The target was antirestriction protein KlcA from Burkholderiaceae.

Target sequence: MNQTTETHGIVATIVPEDRRMEILPRYFGKHMIRAEFAVYTAMSSLCPTYHGGFWDYVELSNGAFYMTPRLDGPLPITCDGNGYDGEMSSDAAGIVASLFAMNAMAWSTEDPHFTELYHRLLAFVPSHPEAREIFAAVD

Starting nanobody (the binder), numbered sequentially along the chain: QVQLQESGGGLVQAGGSLRLSCAASGNIGPNDNMGWYRQAPGKEREFVAGIVGFMKLYADSVKGRFTISRDNAKNTVYLQMNSLKPEDTAVYYCAARDRFSLERYWGQGTQVTVSS

The predicted pose of the binder on its target:
Amino acid sequence: MNQTTETHGIVATIVPEDRRMEILPRYFGKHMIRAEFAVYTAMSSLCPTYHGGFWDYVELSNGAFYMTPRLDGPLPITCDGNGYDGEMSSDAAGIVASLFAMNAMAWSTEDPHFTELYHRLLAFVPSHPEAREIFAAVD
Amino acid sequence: QVQLQESGGGLVQAGGSLRLSCAASGNIGPNDNMGWYRQAPGKEREFVAGIVGFMKLYADSVKGRFTISRDNAKNTVYLQMNSLKPEDTAVYYCAARDRFSLERYWGQGTQVTVSS
């Protein structure tokens, strides 16, 4: 038996400019304004040097996506809950912010779609070069 | 296995305040979600407030009146309820969720009754 999904990895693709407008409705649905804001709020809480800016969207081949700020790294990241204090690329920080936001949306809306997005994004993390930092921040 | 024990419910006059506590025991970490739901007679259970890591979430009906907080050293979450209204009368349930699986655990509930 070939376990192709784990051995082939999950492909991450930056969404081109001409497709940006379809992404948040596609993945966040009717809650998209709240979910988008939750991502920005999570990023503001995680990163003391974050003061807004442009974000990229990254689609995953397993049917999820994440948002990532277009910032030069490394970014200082702190998570007061578990005491994480480290540095990450903006891509990794975006994954962390997206995970916290999807978790929050899954809880507050009770929409199983957010639970599914969360689990699919989490499934991508082991293949990320900064998996250790991402898992440490969300642990 | 996570066990949740609520306390602090009771009877209070409209405009008054109550503070609910929920102590968690078992395999729970600082980024596991903790929060509160409530269920009034004849209504479905509804979300009130929650903590997801460092993020605090509130239902629109309680924003500005309720404050959630967490003491990670004690694995305890608190709900400070101010400016209480008769509409806040319900059984309040503590809830926790595992940060990875999102599996949910419930407390037994505590009655809050707001008299006019």

All structures and effects reported here were predicted by a structural model and remain unverified by experiment.

From the model, it would seem that Leu57→Gln in the binder's CDR2 left affinity lower. Gln57 kept leucine's contact with target Ala104 and added a hydrogen bond to target Ser108. Elsewhere, however, binder Tyr37 and Ser101 lost hydrogen bonds to target Trp107 and His119, which may have outweighed the addition.

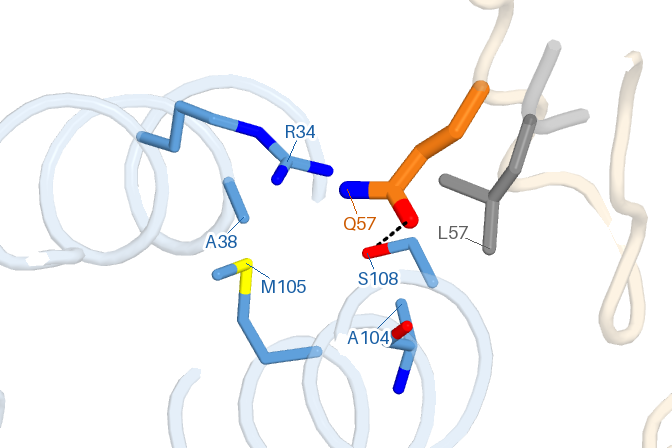
Leu57→Gln near target Ala104 and Ser108, with the old side chain gray, the new one orange and target residues blue. Each close-up shows one of several predicted models, with close polar atoms joined by dashes; the text counts only contacts that most of the models share.

Gly53→Leu + Leu57→Gln, placed in the starting design, seemed strongly unfavorable to predicted binding. The mutant could not be positioned reliably on the target. Gln57 alone had allowed a defined complex, so suspicion fell on CDR2 position 53, where glycine had only grazed target Phe100.

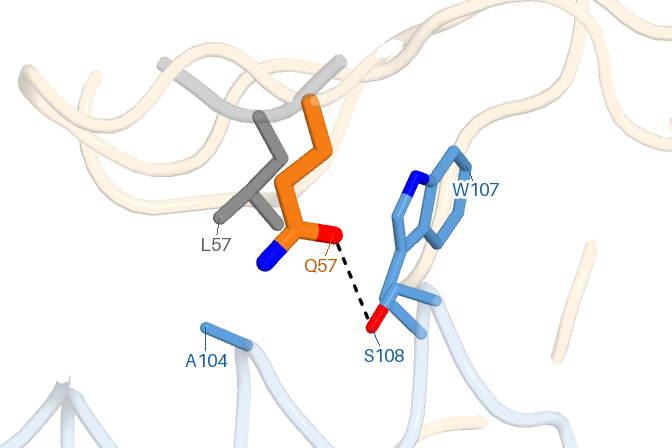
Leu57→Gln with target Ala104, Trp107 and Ser108.

For Leu57→Gln + Arg97→Met, predicted binding moved sharply upward. Gln57 hydrogen-bonded to target Ser108 and the Ala104 backbone. In CDR3, Arg97 had rested against target Trp107, whereas Met97 lay against both Trp107 and Asn103, and an uncharged, flexible side chain may have suited this aromatic surface better. Because Gln57 alone had been unfavorable, the gain presumably came from Met97 or from the pairing. This mutant became the best design so far, and both edits were carried forward.

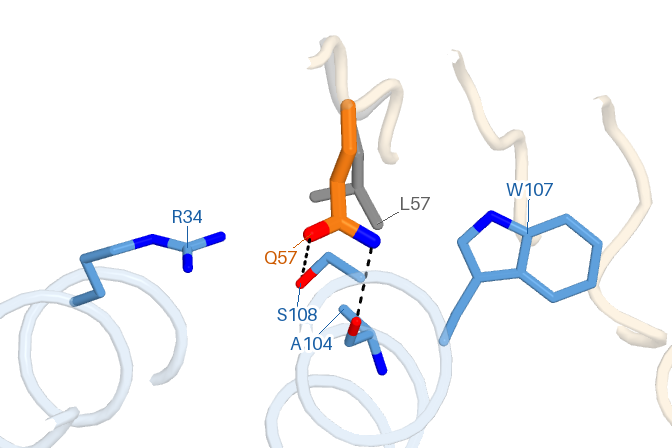
Leu57→Gln with target Arg34, Ala104, Trp107 and Ser108.

Gly53→Leu was evaluated on this new background, and the prediction was strongly unfavorable. Leucine reached target Phe100, where glycine had made no stable contact, but CDR1 lost its contact with that same residue and a hydrogen bond to the target Ala137 backbone. Both Leu53 mutants had fared badly, suggesting that the loop needed glycine's small size or backbone freedom.

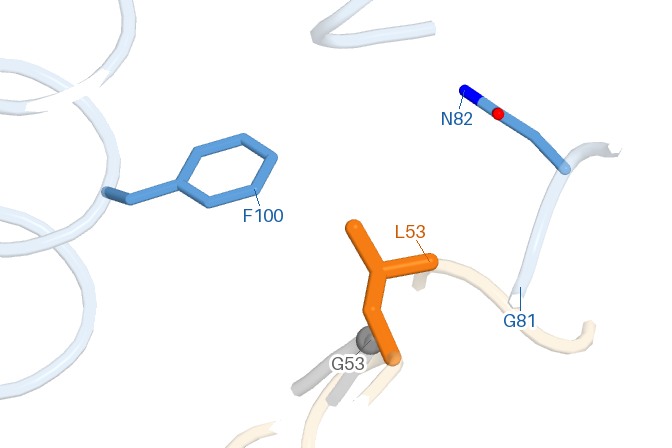
Gly53→Leu with target Gly81, Asn82 and Phe100.

Gln57→Phe + Leu102→Phe appeared to impair modelled binding severely. Phe57 still touched target Ala104 but could not make glutamine's hydrogen bonds. In CDR3, Phe102 retained leucine's contacts with target Thr115 and Tyr118 and extended to Asn103, Ala106 and His119. The broader contact did not rescue the mutant, although the effects of the two edits could not be separated.

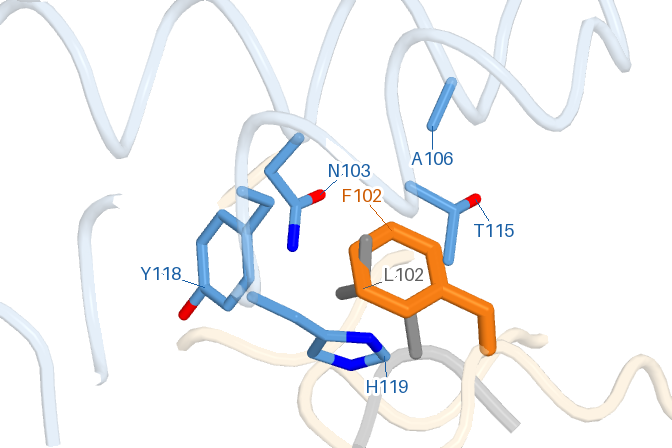
Leu102→Phe with target Asn103, Ala106, Thr115, Tyr118 and His119.

Asn33→Tyr + Phe100→His gave a large predicted loss relative to the best design so far. In CDR1, Tyr33 lay against target Asn103, Ala104 and Trp107 but lacked asparagine's hydrogen bond to Asn103. In CDR3, His100 gave up phenylalanine's hydrophobic contact with target Leu122 and only brushed the surface nearby. Either change could have been responsible.

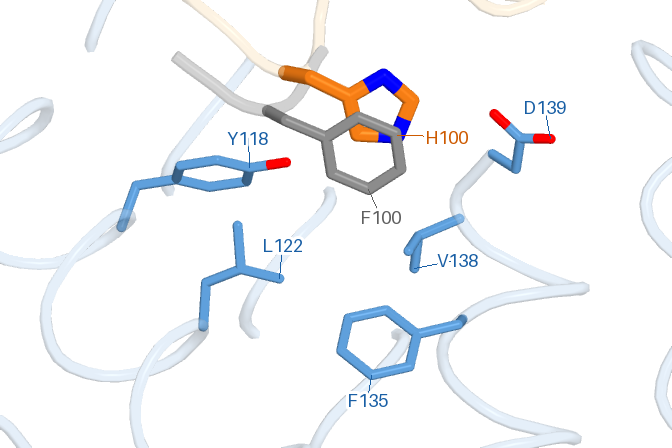
Binder Phe100→His with target Tyr118, Leu122, Val138 and Asp139.

Gly35→Leu + Gly50→Thr would seem to have left predicted affinity much lower. No dependable binding arrangement emerged. These glycines, in CDR1 and CDR2 respectively, had both sat at the edge of target Trp107, so added side chains may have filled the space its ring needed.

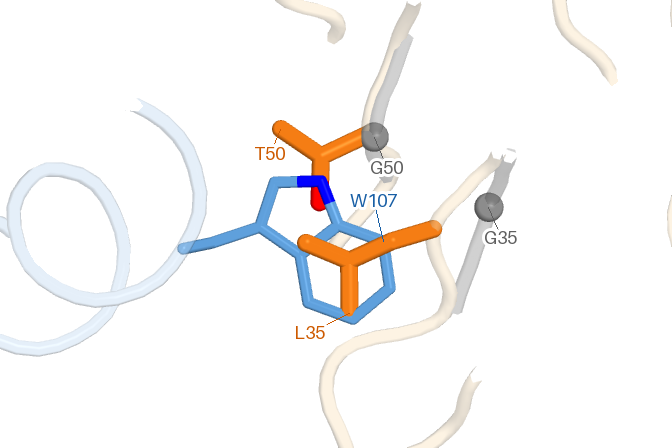
Gly35→Leu + Gly50→Thr laid onto the earlier design's pose, beside target Trp107.

Arg99→Asn in CDR3 seemed highly unfavorable to computed binding. Asn99 preserved the backbone hydrogen bond to target Tyr118 and formed a hydrogen bond to the target Val138 backbone, but arginine's packing and salt bridge with target Asp139 were gone. A short, neutral amide was apparently a poor substitute for a long, positive side chain beside this acidic residue.

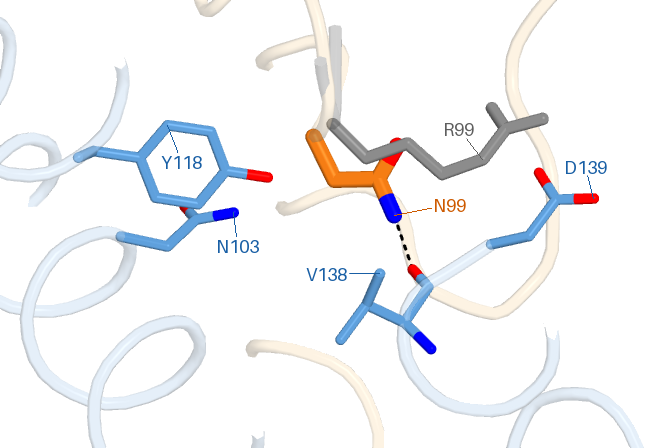
Arg99→Asn with target Tyr118, Val138 and Asp139.

With Ala95→Tyr + Arg99→Glu, predicted binding shifted steeply downward. The model could not settle on a placement for this mutant. Glu99 would have brought a negative charge toward target Asp139, and Tyr95 could have crowded target Trp107, which the small CDR3 alanine had touched. Neither edit was isolated.

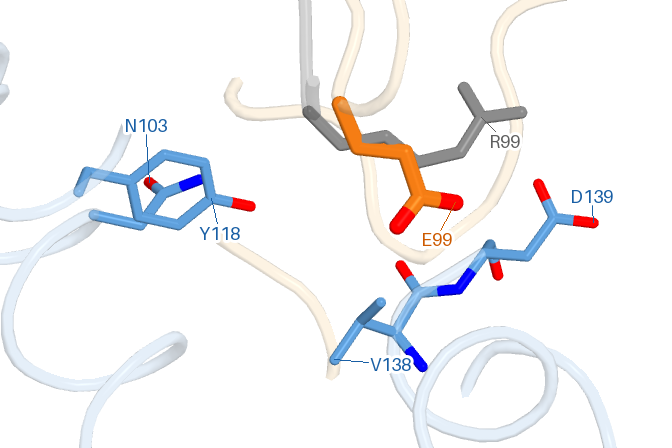
Arg99→Glu laid onto the earlier design's pose, near target Tyr118, Val138 and Asp139.

Leu102→Arg was assessed by itself, and the predicted effect was very unfavorable. Arginine hydrogen-bonded to target Asn103 and touched Tyr118 and His119, but it lost leucine's contact with Thr115. Binder Asn31 also came away from target Val138. A long, charged side chain probably fitted this helical patch less well than a compact hydrophobic one.

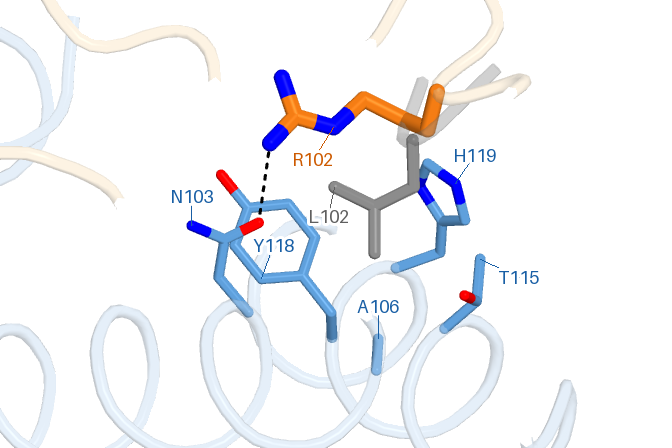
Leu102→Arg with target Asn103, Thr115, Tyr118 and His119.

Gly50→Glu + Ser101→Glu appeared to weaken predicted binding greatly. Glu50 gained a hydrogen bond to target Trp107, but Glu101 in CDR3 lost the backbone hydrogen bond that serine had made to target His119. Binder Asn31 also lost contacts with target Val138 and Asp139. Added bulk or negative charge at either position may have displaced the binder.

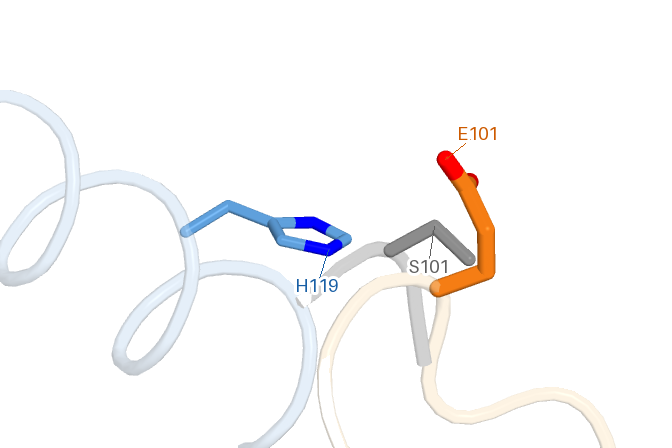
Ser101→Glu beside target His119.

For Asn31→Tyr in CDR1, the computed result was a large loss in binding. Asparagine had touched target Phe100 and hydrogen-bonded to the backbone of target Ala137, Val138 and Asp139. Tyrosine kept none of these interactions and lay against the target loop at Gly81 and Asn82 instead. The exposed backbone at the end of the target chain seemed to favor a small polar partner.

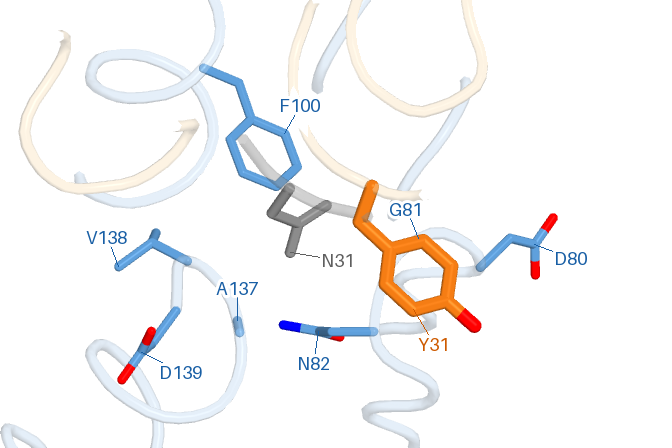
Asn31→Tyr with target Gly81, Asn82, Phe100 and Ala137 through Asp139.

Leu102→Trp, it would seem, left modelled affinity lower. Tryptophan kept the contacts with target Thr115 and Tyr118, reached Asn103 and Ala106, and hydrogen-bonded to His119. Meanwhile, interactions with target Trp107 and Glu110 were rearranged, and binder Arg45 lost its salt bridge to Glu110. As with the other replacements of Leu102, a larger side chain touched more of the target without benefit, perhaps because it shifted the binder.

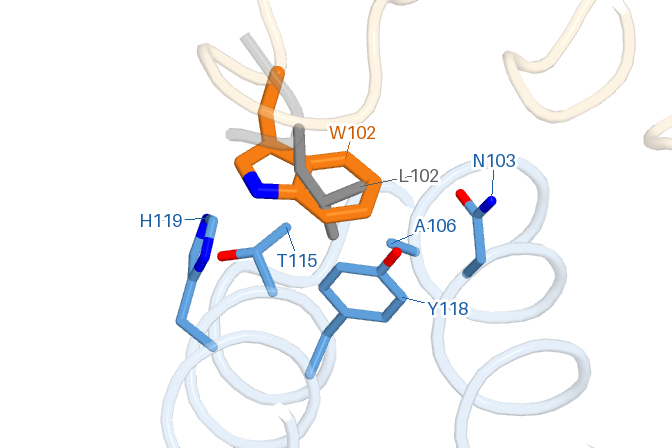
Leu102→Trp with target Asn103, Ala106, Thr115, Tyr118 and His119.

Arg104→Met in CDR3 seemed markedly unfavorable to predicted binding. Methionine rested against target Trp107 but could not replace arginine's hydrogen bond to the target Ala106 backbone. The positive charge may also have mattered, since target Glu110 lay nearby and had formed a salt bridge with this arginine in the starting design.

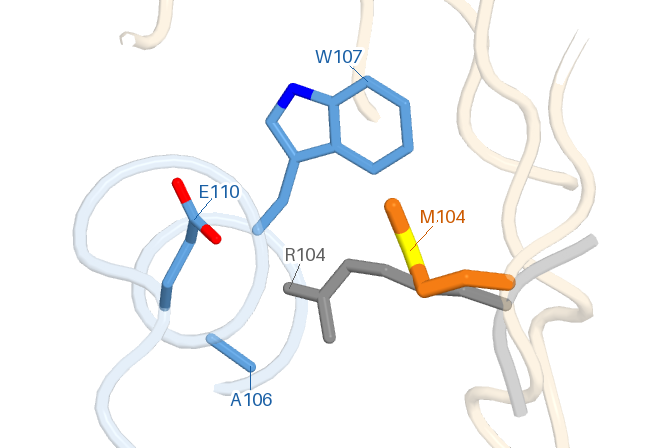
Arg104→Met with target Ala106, Trp107 and Glu110.

For Val52→Arg in CDR2, the predicted direction of binding was upward. Arginine kept valine's contact with target Phe100, extended to Asn103 and hydrogen-bonded to the target Val138 backbone. Its long chain probably let it cover the aromatic surface while delivering a positive group to the acidic end of the target. The edit was retained.

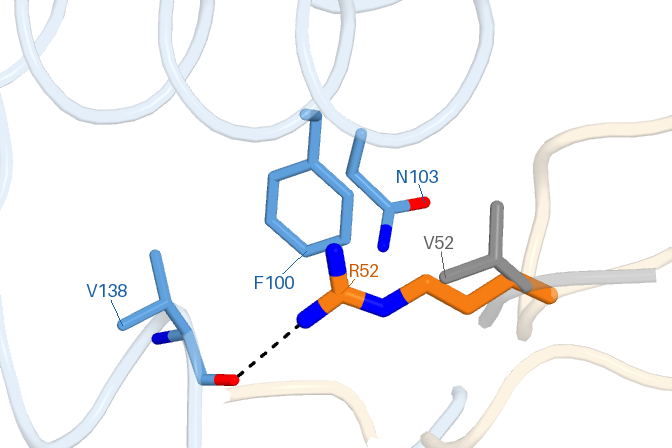
Val52→Arg with target Phe100, Asn103 and Val138.

The best design overall carried Val52→Arg + Leu57→Gln + Arg97→Met. It was predicted to bind far better than the starting design, with a confidently modelled interface.

Final sequence: QVQLQESGGGLVQAGGSLRLSCAASGNIGPNDNMGWYRQAPGKEREFVAGIRGFMKQYADSVKGRFTISRDNAKNTVYLQMNSLKPEDTAVYYCAAMDRFSLERYWGQGTQVTVSS

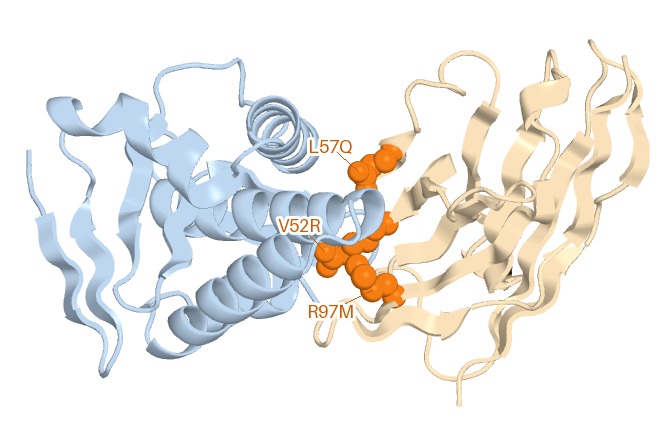
The final complex, with the target pale blue, the binder pale orange and side chains that differ from the start as orange spheres.

The predictions favored surrounding target Trp107 with binder Tyr37, Phe47, Ala95 and uncharged Met97, while leaving room at Gly35 and Gly50. Binder Phe54, which was never varied, covered the largely hydrophobic patch formed by target Ala42, Leu46, Cys79 and Phe100. The end of the target chain, Val138 and Asp139, suited a small amide at binder position 31 and arginines at 52 and 99. Target Thr115 and Tyr118 suited leucine at binder position 102, and the target Ala106 backbone suited arginine at 104. Gln57 supplied hydrogen bonds to target Ala104 and Ser108, but was favored only alongside Met97. Binder Asn33, Phe100 and Ser101, changed only in paired edits, were best left to hydrogen-bond with target Asn103 and His119. The predictions argued against bulk at binder positions 31, 53 and 102, against removing either CDR3 arginine at 99 or 104, and against the glutamate-bearing mutants. Added contacts were generally not favored when they came at the cost of existing hydrogen bonds or salt bridges.